Engineer: The target is a bacterial FlgO domain-containing protein: MPAWALAAVLLLTAACASPPRESGSAESAPARARDFRSTDLRQPALFVRVVLATPGAFSDRDRSTLPAAYQGALLEGLNARAVLPRDAQLVTEGKLDARVALARAREVGADHAVLVDVQVERGEPIFCREGRRPFRTAAETWAPALQVLRVSDGSTQLALSGGALAMTDLEPDCDDPRASQRRSREETLTESVNRLLRRLLGS

The starting design is an 85-residue minibinder: MSDEEEREELLEEYEKFHETNMKQFRHMIEYLQDLRQEKEELEENGDDDDEIEEIDREMEKVRRLRARNLRKYIRVTRDMLRELA

Folding the sequences together gives this model.
Amino acid sequence: MPAWALAAVLLLTAACASPPRESGSAESAPARARDFRSTDLRQPALFVRVVLATPGAFSDRDRSTLPAAYQGALLEGLNARAVLPRDAQLVTEGKLDARVALARAREVGADHAVLVDVQVERGEPIFCREGRRPFRTAAETWAPALQVLRVSDGSTQLALSGGALAMTDLEPDCDDPRASQRRSREETLTESVNRLLRRLLGS
Amino acid sequence: MSDEEEREELLEEYEKFHETNMKQFRHMIEYLQDLRQEKEELEENGDDDDEIEEIDREMEKVRRLRARNLRKYIRVTRDMLRELA
């Protein structure tokens, strides 16, 4: 049994032995329908929202360009895998609404509604020690939450939380924190989309 | 990509995530121990209350960060295990 599997089992048993607070129950749990196959997703209606969540951390140019860049990279990746959206909407105000998305997906004849809600934060602290001194730096994190709804019955086929899909521009090794290299924003965005697509389509 | 290849990639991603987080937790614990020792030395010498308060504030920042990181670690671990099941 690999070491991480043993550690994961121990953590889960410890959590059960000391039940957590219910305050986190409002967040979507990950889900995957047993019959859902990546090949079922052929002509989705795509709905993307990108929130630049950290006050003062993003310029007006960032706010006008980054959401479209994320959607564009996602559309390019879908097209490369022969998934051809019937519609693609970039939601700039409000929230992603599953009922609205399903209604639009049905209207355009899509097989699924794919909702991607991306939270982008800057200044997330990373903590290491270098000898007796703290080494602290800040990271930019792209955390897409994914929900796939089947149009025929409105059921959730896949739901993945932003925590599971998060991508940061820096992941230092605390045993050698100065050796880590910061990825550019463009690289981080691209890797976030690639991780999402691997989980959505298996590639 | 085969189901076995997807599972292997997921395991590799989790293993790296696990290792990174365990190193950060270890470093936070050690730093908190160093701060506690420094606070005790200042208290024994009857030294500056402002300096002691600064150490307390720093310890509280690190404790909050540790708690946040632990909650994230547990959540990601649960998510990964559900996908591997």

What does the site look like?

Analyst: The binder's two helices meet a target strand region carrying Phe127, Arg129 and Arg136, and a loop with the acidic Asp173 and Asp175. They also reach the target's Trp4, Leu160, Ser161 and Arg199. All structures here, and whether each edit raises or lowers binding, are computed predictions that no measurement has confirmed.

Engineer: Call the best design so far the parent, and compare each variant with it. What does E83R do?

Analyst: It is expected to reduce affinity. The binder's Glu83, in helix 2, rests against target Leu160 and forms a salt bridge with target Arg199. The variant has no reliable pose, but facing that arginine with another positive charge probably turns attraction into repulsion.

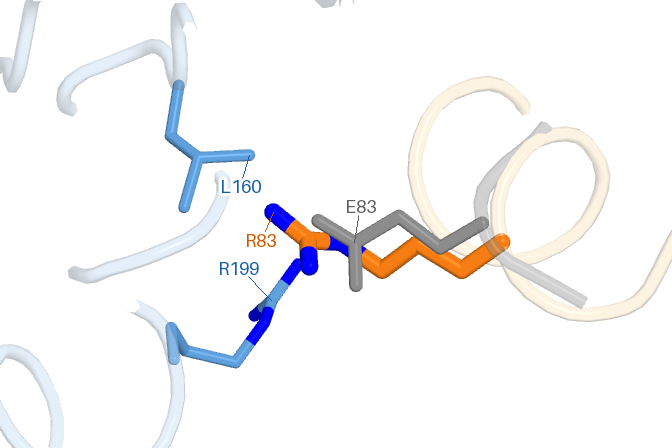
E83R overlaid on the parent's pose, with the old side chain in gray, the new one in orange, and target Leu160 and Arg199 in blue. Here and below, any dashes link polar atoms that lie close in one sampled model; the text follows the consensus of the predictions, so the two can differ.

Engineer: What about E58D with L81F?

Analyst: The pair ranks worse. In the parent's helix 2, Glu58 pairs with target Arg136, and Leu81 grazes target Leu12. The variant's placement is uncertain. A shorter acid may reach the arginine poorly, or the phenyl ring may fit badly, but the effects cannot be separated.

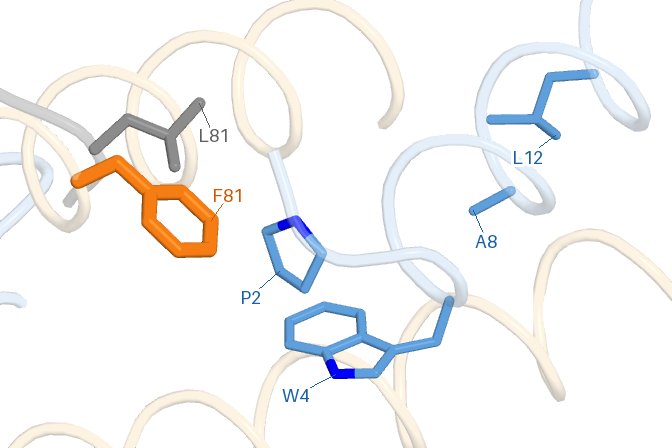
L81F beside target Pro2, Trp4, Ala8 and Leu12.

Engineer: And D34F?

Analyst: That is a large predicted loss. Asp34, in binder helix 1, forms a salt bridge with target Arg129. Phenylalanine removes the charge and adds bulk, which may be why no dependable complex emerges.

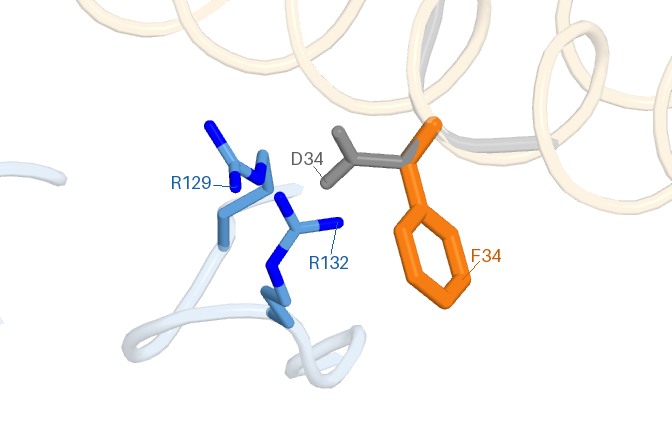
D34F overlaid on the parent's pose, with target Arg129 and Arg132.

Engineer: How does L10I fare?

Analyst: It is expected to enhance affinity, and this variant becomes the parent. Leu10 in binder helix 1 only brushes target Arg199, whereas isoleucine sits firmly against it. Branching nearer the backbone may suit the arginine's hydrocarbon stem. The gain comes even though the binder's Tyr14 and Glu15 lose contact with target Trp4.

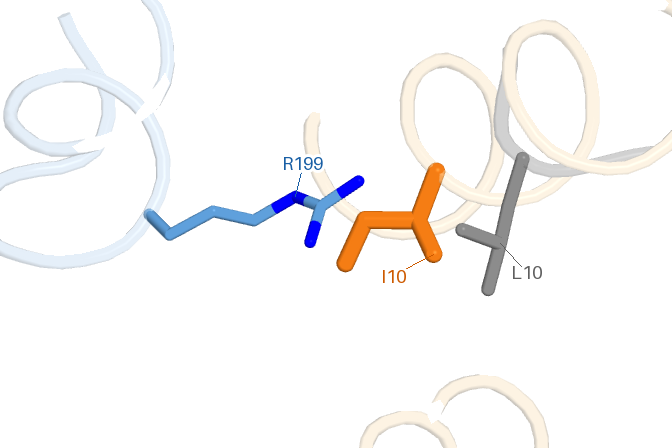
L10I next to target Arg199.

Engineer: What happens with R68N?

Analyst: Predicted affinity is essentially unchanged, so the parent stays. Arg68 in binder helix 2 forms a salt bridge with target Glu124 and leans on target Pro125, while asparagine holds no lasting contact. Elsewhere, salt bridges from binder Lys72 and Arg78 disappear, but binder His27 meets target Phe127 and binder Arg82 meets target Glu27. Such rearrangements may offset the losses.

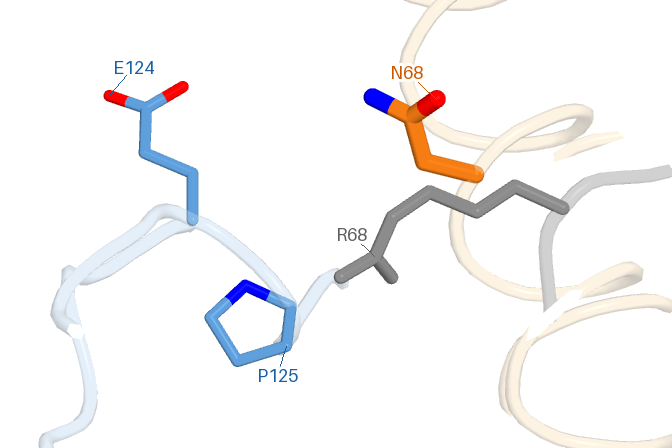
R68N with target Glu124 and Pro125.

Engineer: And Y31F together with E58Y?

Analyst: That variant is far inferior by the score. The binder's Tyr31, in helix 1, lies against target Phe127 and Pro134, and its Glu58 pairs with target Arg136. One edit removes a hydroxyl and the other replaces an acid with a ring. Either could matter, and there is no trustworthy pose to help decide.

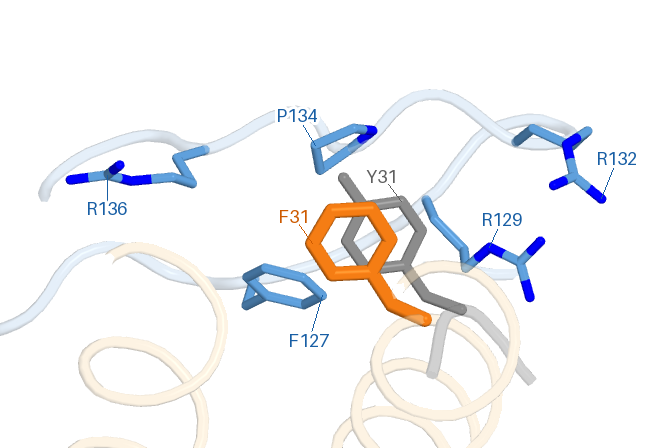
Y31F among target Phe127, Arg129, Pro134 and Arg136.

Engineer: What comes of H27W with E30Y?

Analyst: Together they are expected to reduce affinity sharply. In binder helix 1, His27 nestles against target Cys128, Arg129 and Cys174 and hydrogen-bonds to the Arg129 backbone. The binder's Glu30 forms a salt bridge with the same arginine. The variant cannot be placed reliably, and crowding, the missing charge or both could be responsible.

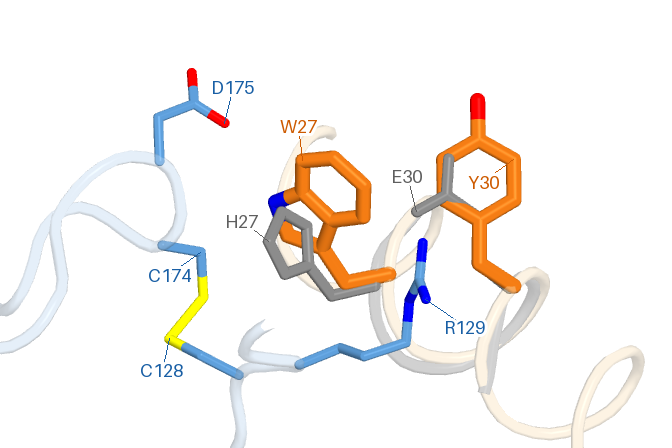
H27W and E30Y overlaid on the parent's pose, with target Cys128, Arg129, Cys174 and Asp175.

Engineer: How about E30D?

Analyst: It ranks about level with the parent and is not kept. Aspartate still touches target Arg129 but loses glutamate's salt bridge, and binder Arg78 loses its bridge to target Glu27. The ion pair at binder position 30 therefore seems dispensable, at least while an acid remains there.

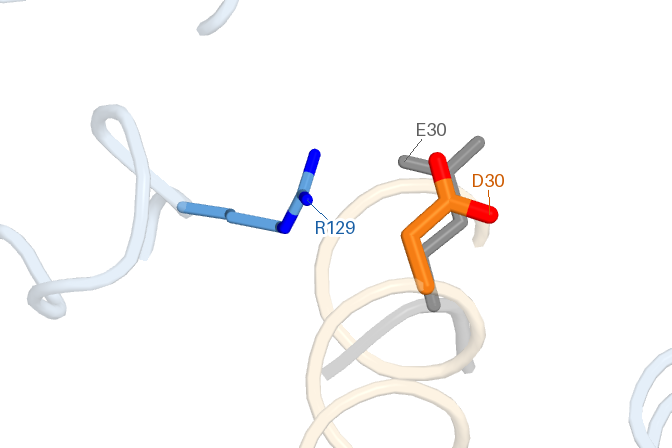
E30D beside target Arg129.

Engineer: And H27Q?

Analyst: It is a predicted loss. Glutamine preserves the hydrogen bond to the target's Arg129 backbone but gives up histidine's contacts with target Cys128 and Cys174. Packing also lapses between binder Glu30 and target Arg129, and between binder Arg68 and target Pro125. The ring's fit apparently adds something beyond the hydrogen bond.

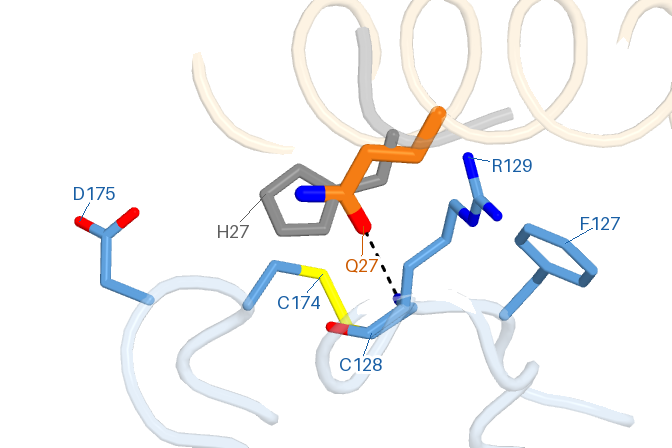
H27Q with target Cys128, Arg129 and Cys174.

Engineer: What do H27I and Y31M do together?

Analyst: They rank far worse, with no credible bound arrangement. Isoleucine's side chain cannot make histidine's hydrogen bond to target Arg129, and methionine lacks the flat ring that tyrosine lays against target Phe127 and Pro134. Neither edit can be blamed alone.

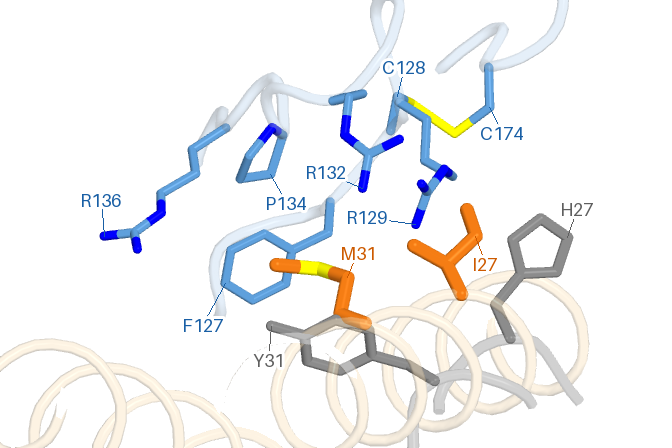
H27I and Y31M among target Phe127, Cys128, Arg129, Pro134 and Cys174.

Engineer: What about Y31R?

Analyst: A steep loss of affinity is predicted, and the pose becomes uncertain. The edit takes the aromatic ring away from target Phe127 and Pro134 and puts a positive charge near the target's Arg129, Arg132 and Arg136. Poorer packing and repulsion are both plausible.

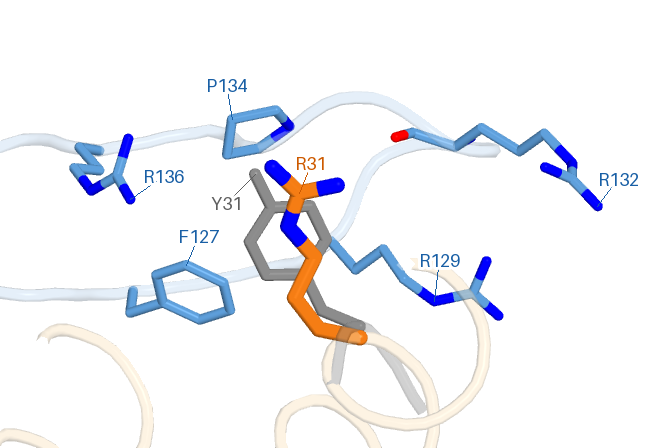
Y31R overlaid on the parent's pose, with target Phe127, Arg129, Arg132, Pro134 and Arg136.

Engineer: How does H27Y compare with the parent?

Analyst: By the score it is far inferior. No reliable pose shows what tyrosine does, but it may be too large for histidine's niche by target Cys128 and Cys174. Taken with H27Q, this suggests that the position favors a compact ring that can also hydrogen-bond.

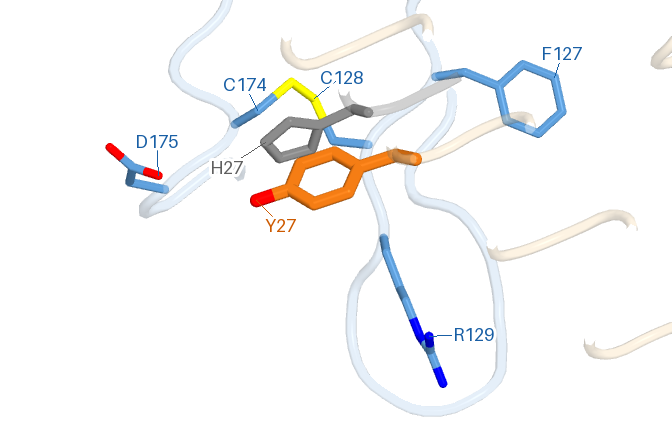
H27Y with target Phe127, Cys128, Arg129 and Cys174.

Engineer: And Q24M?

Analyst: No real change in affinity is expected, so glutamine stays. Gln24 in binder helix 1 touches target Cys174, and methionine extends that contact to target Ile126 and Phe127. Meanwhile, binder Arg78 loses its salt bridge to target Glu27. Broader nonpolar contact brings no net benefit here.

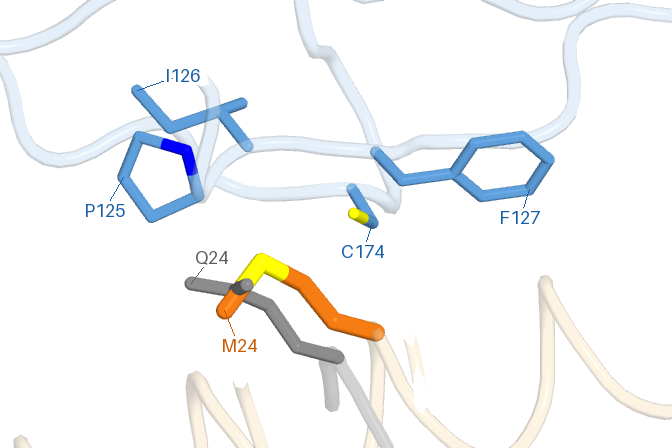
Q24M beside target Ile126, Phe127 and Cys174.

Engineer: What is the effect of K23Y?

Analyst: It is expected to reduce affinity greatly. Lys23 in binder helix 1 forms salt bridges with Asp173 and Asp175 in the target's loop. Neutral tyrosine cannot balance those acids, which probably explains why the variant finds no convincing pose.

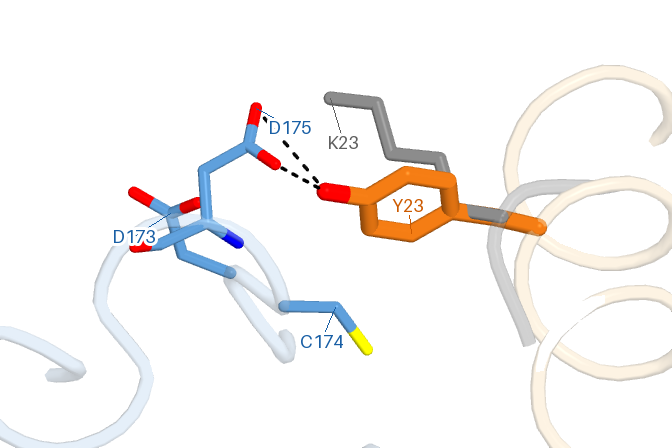
K23Y with target Asp173, Cys174 and Asp175.

Engineer: What about R68W?

Analyst: This one ranks worse. Tryptophan gives up arginine's contacts with target Glu124 and Pro125 and makes no stable replacements. Asparagine loses the same contacts without a predicted penalty, so their absence alone does not explain the result. A bulky, nonpolar ring left without a partner may carry its own cost.

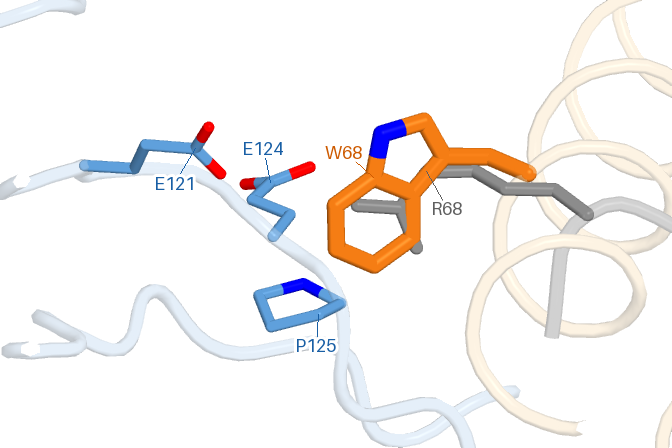
R68W near target Glu121, Glu124 and Pro125.

Engineer: And M80Y?

Analyst: It gives a large predicted gain and joins L10I in the parent. Met80 in binder helix 2 rests on target Ala164. Tyrosine keeps that contact and adds a hydrogen bond to the alanine's backbone. Nearby, binder Asp79 trades its hydrogen bond with target Ser161 for one to the target's Gly163 backbone, and binder Arg82 gains one to the backbone of target Ala159. A ring with a polar tip seems to help fasten the helix along this stretch of main chain.

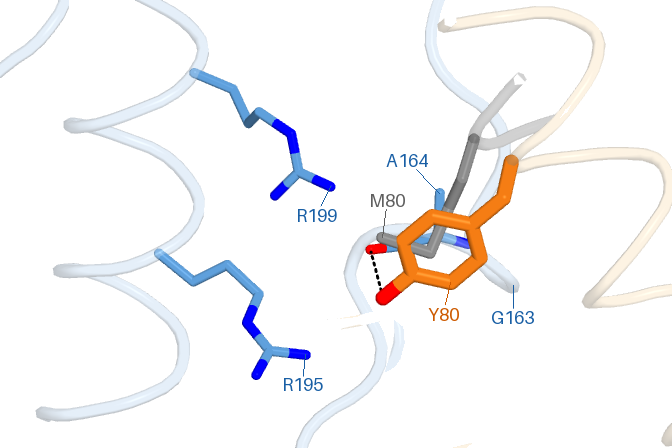
M80Y with target Gly163, Ala164, Arg195 and Arg199.

Engineer: How do E6L and N69L fare together?

Analyst: The variant is superior by the score, and both edits are carried forward. Glu6 in binder helix 1 skims target Arg32, Arg198 and Arg199, and leucine remains in faint contact with Arg198 and Arg199. In binder helix 2, Asn69 has no regular partner, while leucine just reaches target Glu124 and Pro125. Such light contacts do not explain the gain. Leucine's preference for helices might contribute, but neither edit can be credited separately.

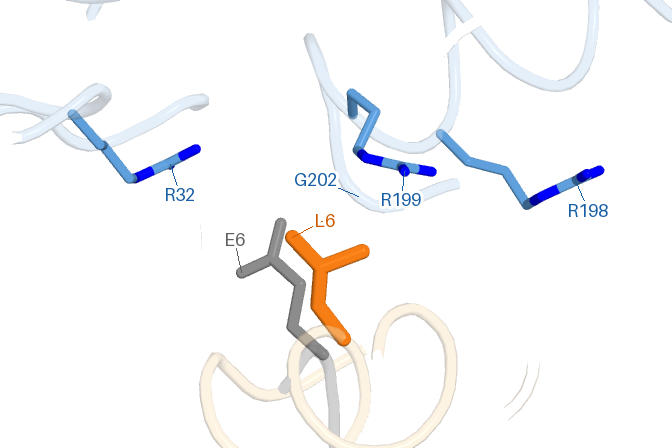
E6L near target Arg32, Arg198, Arg199 and Gly202.

Engineer: What does E83F do?

Analyst: It is a predicted loss, so the parent stands. Phenylalanine keeps contact with target Leu160 and Arg199 and adds target Ala31, but it forfeits the salt bridge to Arg199. Among other shifts, binder Asp34 gains a bridge to target Arg132, and binder Glu13 stops resting on target Arg195. Since E83R also ranks worse, the negative charge is probably what suits this position.

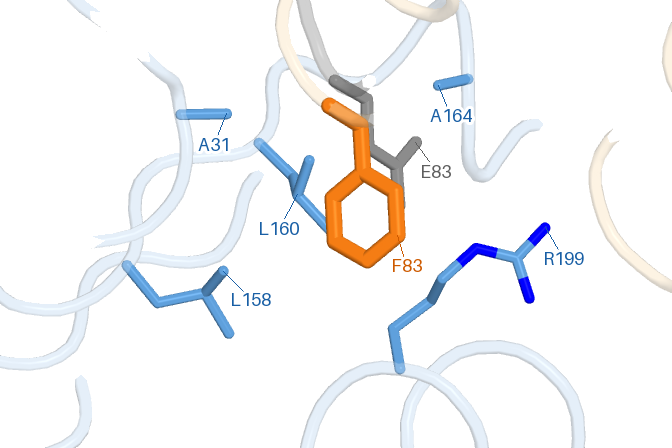
E83F among target Ala31, Leu160 and Arg199.

Engineer: Which design is best overall?

Analyst: The one carrying E6L, L10I, N69L and M80Y, which ranks far better than the start and has a confidently predicted interface. Its sequence is: MSDEELREEILEEYEKFHETNMKQFRHMIEYLQDLRQEKEELEENGDDDDEIEEIDREMEKVRRLRARLLRKYIRVTRDYLRELA

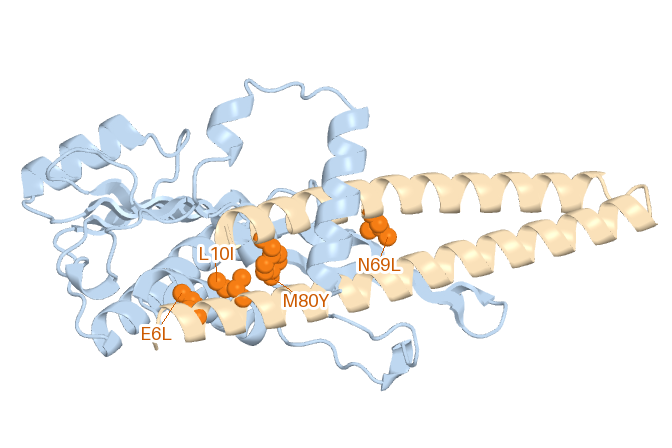
The whole final complex, with the target in pale blue, the binder in pale orange, and side chains that differ from the start as orange spheres.

Engineer: So what does this target want from a binder?

Analyst: On binder helix 1, the predictions favor a positive Lys23 facing target Asp173 and Asp175, and an acidic Asp34 facing target Arg129. Between them, they favor a compact His27 that bonds to the target's Arg129 backbone and an aromatic Tyr31 against target Phe127 and Pro134. Isoleucine is preferred over leucine at binder position 10, beside target Arg199.

On binder helix 2, they favor Tyr80, which both packs and hydrogen-bonds at target Ala164, and an acidic Glu83 for target Arg199. Leucines at binder positions 6 and 69 are supported only as a pair. Keeping binder Glu58 opposite target Arg136 looks prudent, though no variant isolates it.

Binder positions 24, 30 and 68 accept methionine, aspartate and asparagine, respectively, with little predicted change. The predictions disfavor aromatic rings in place of the binder's charges at 23, 34, 68 and 83, a larger ring at 27, and arginine at 31 or 83, where the target is already positively charged.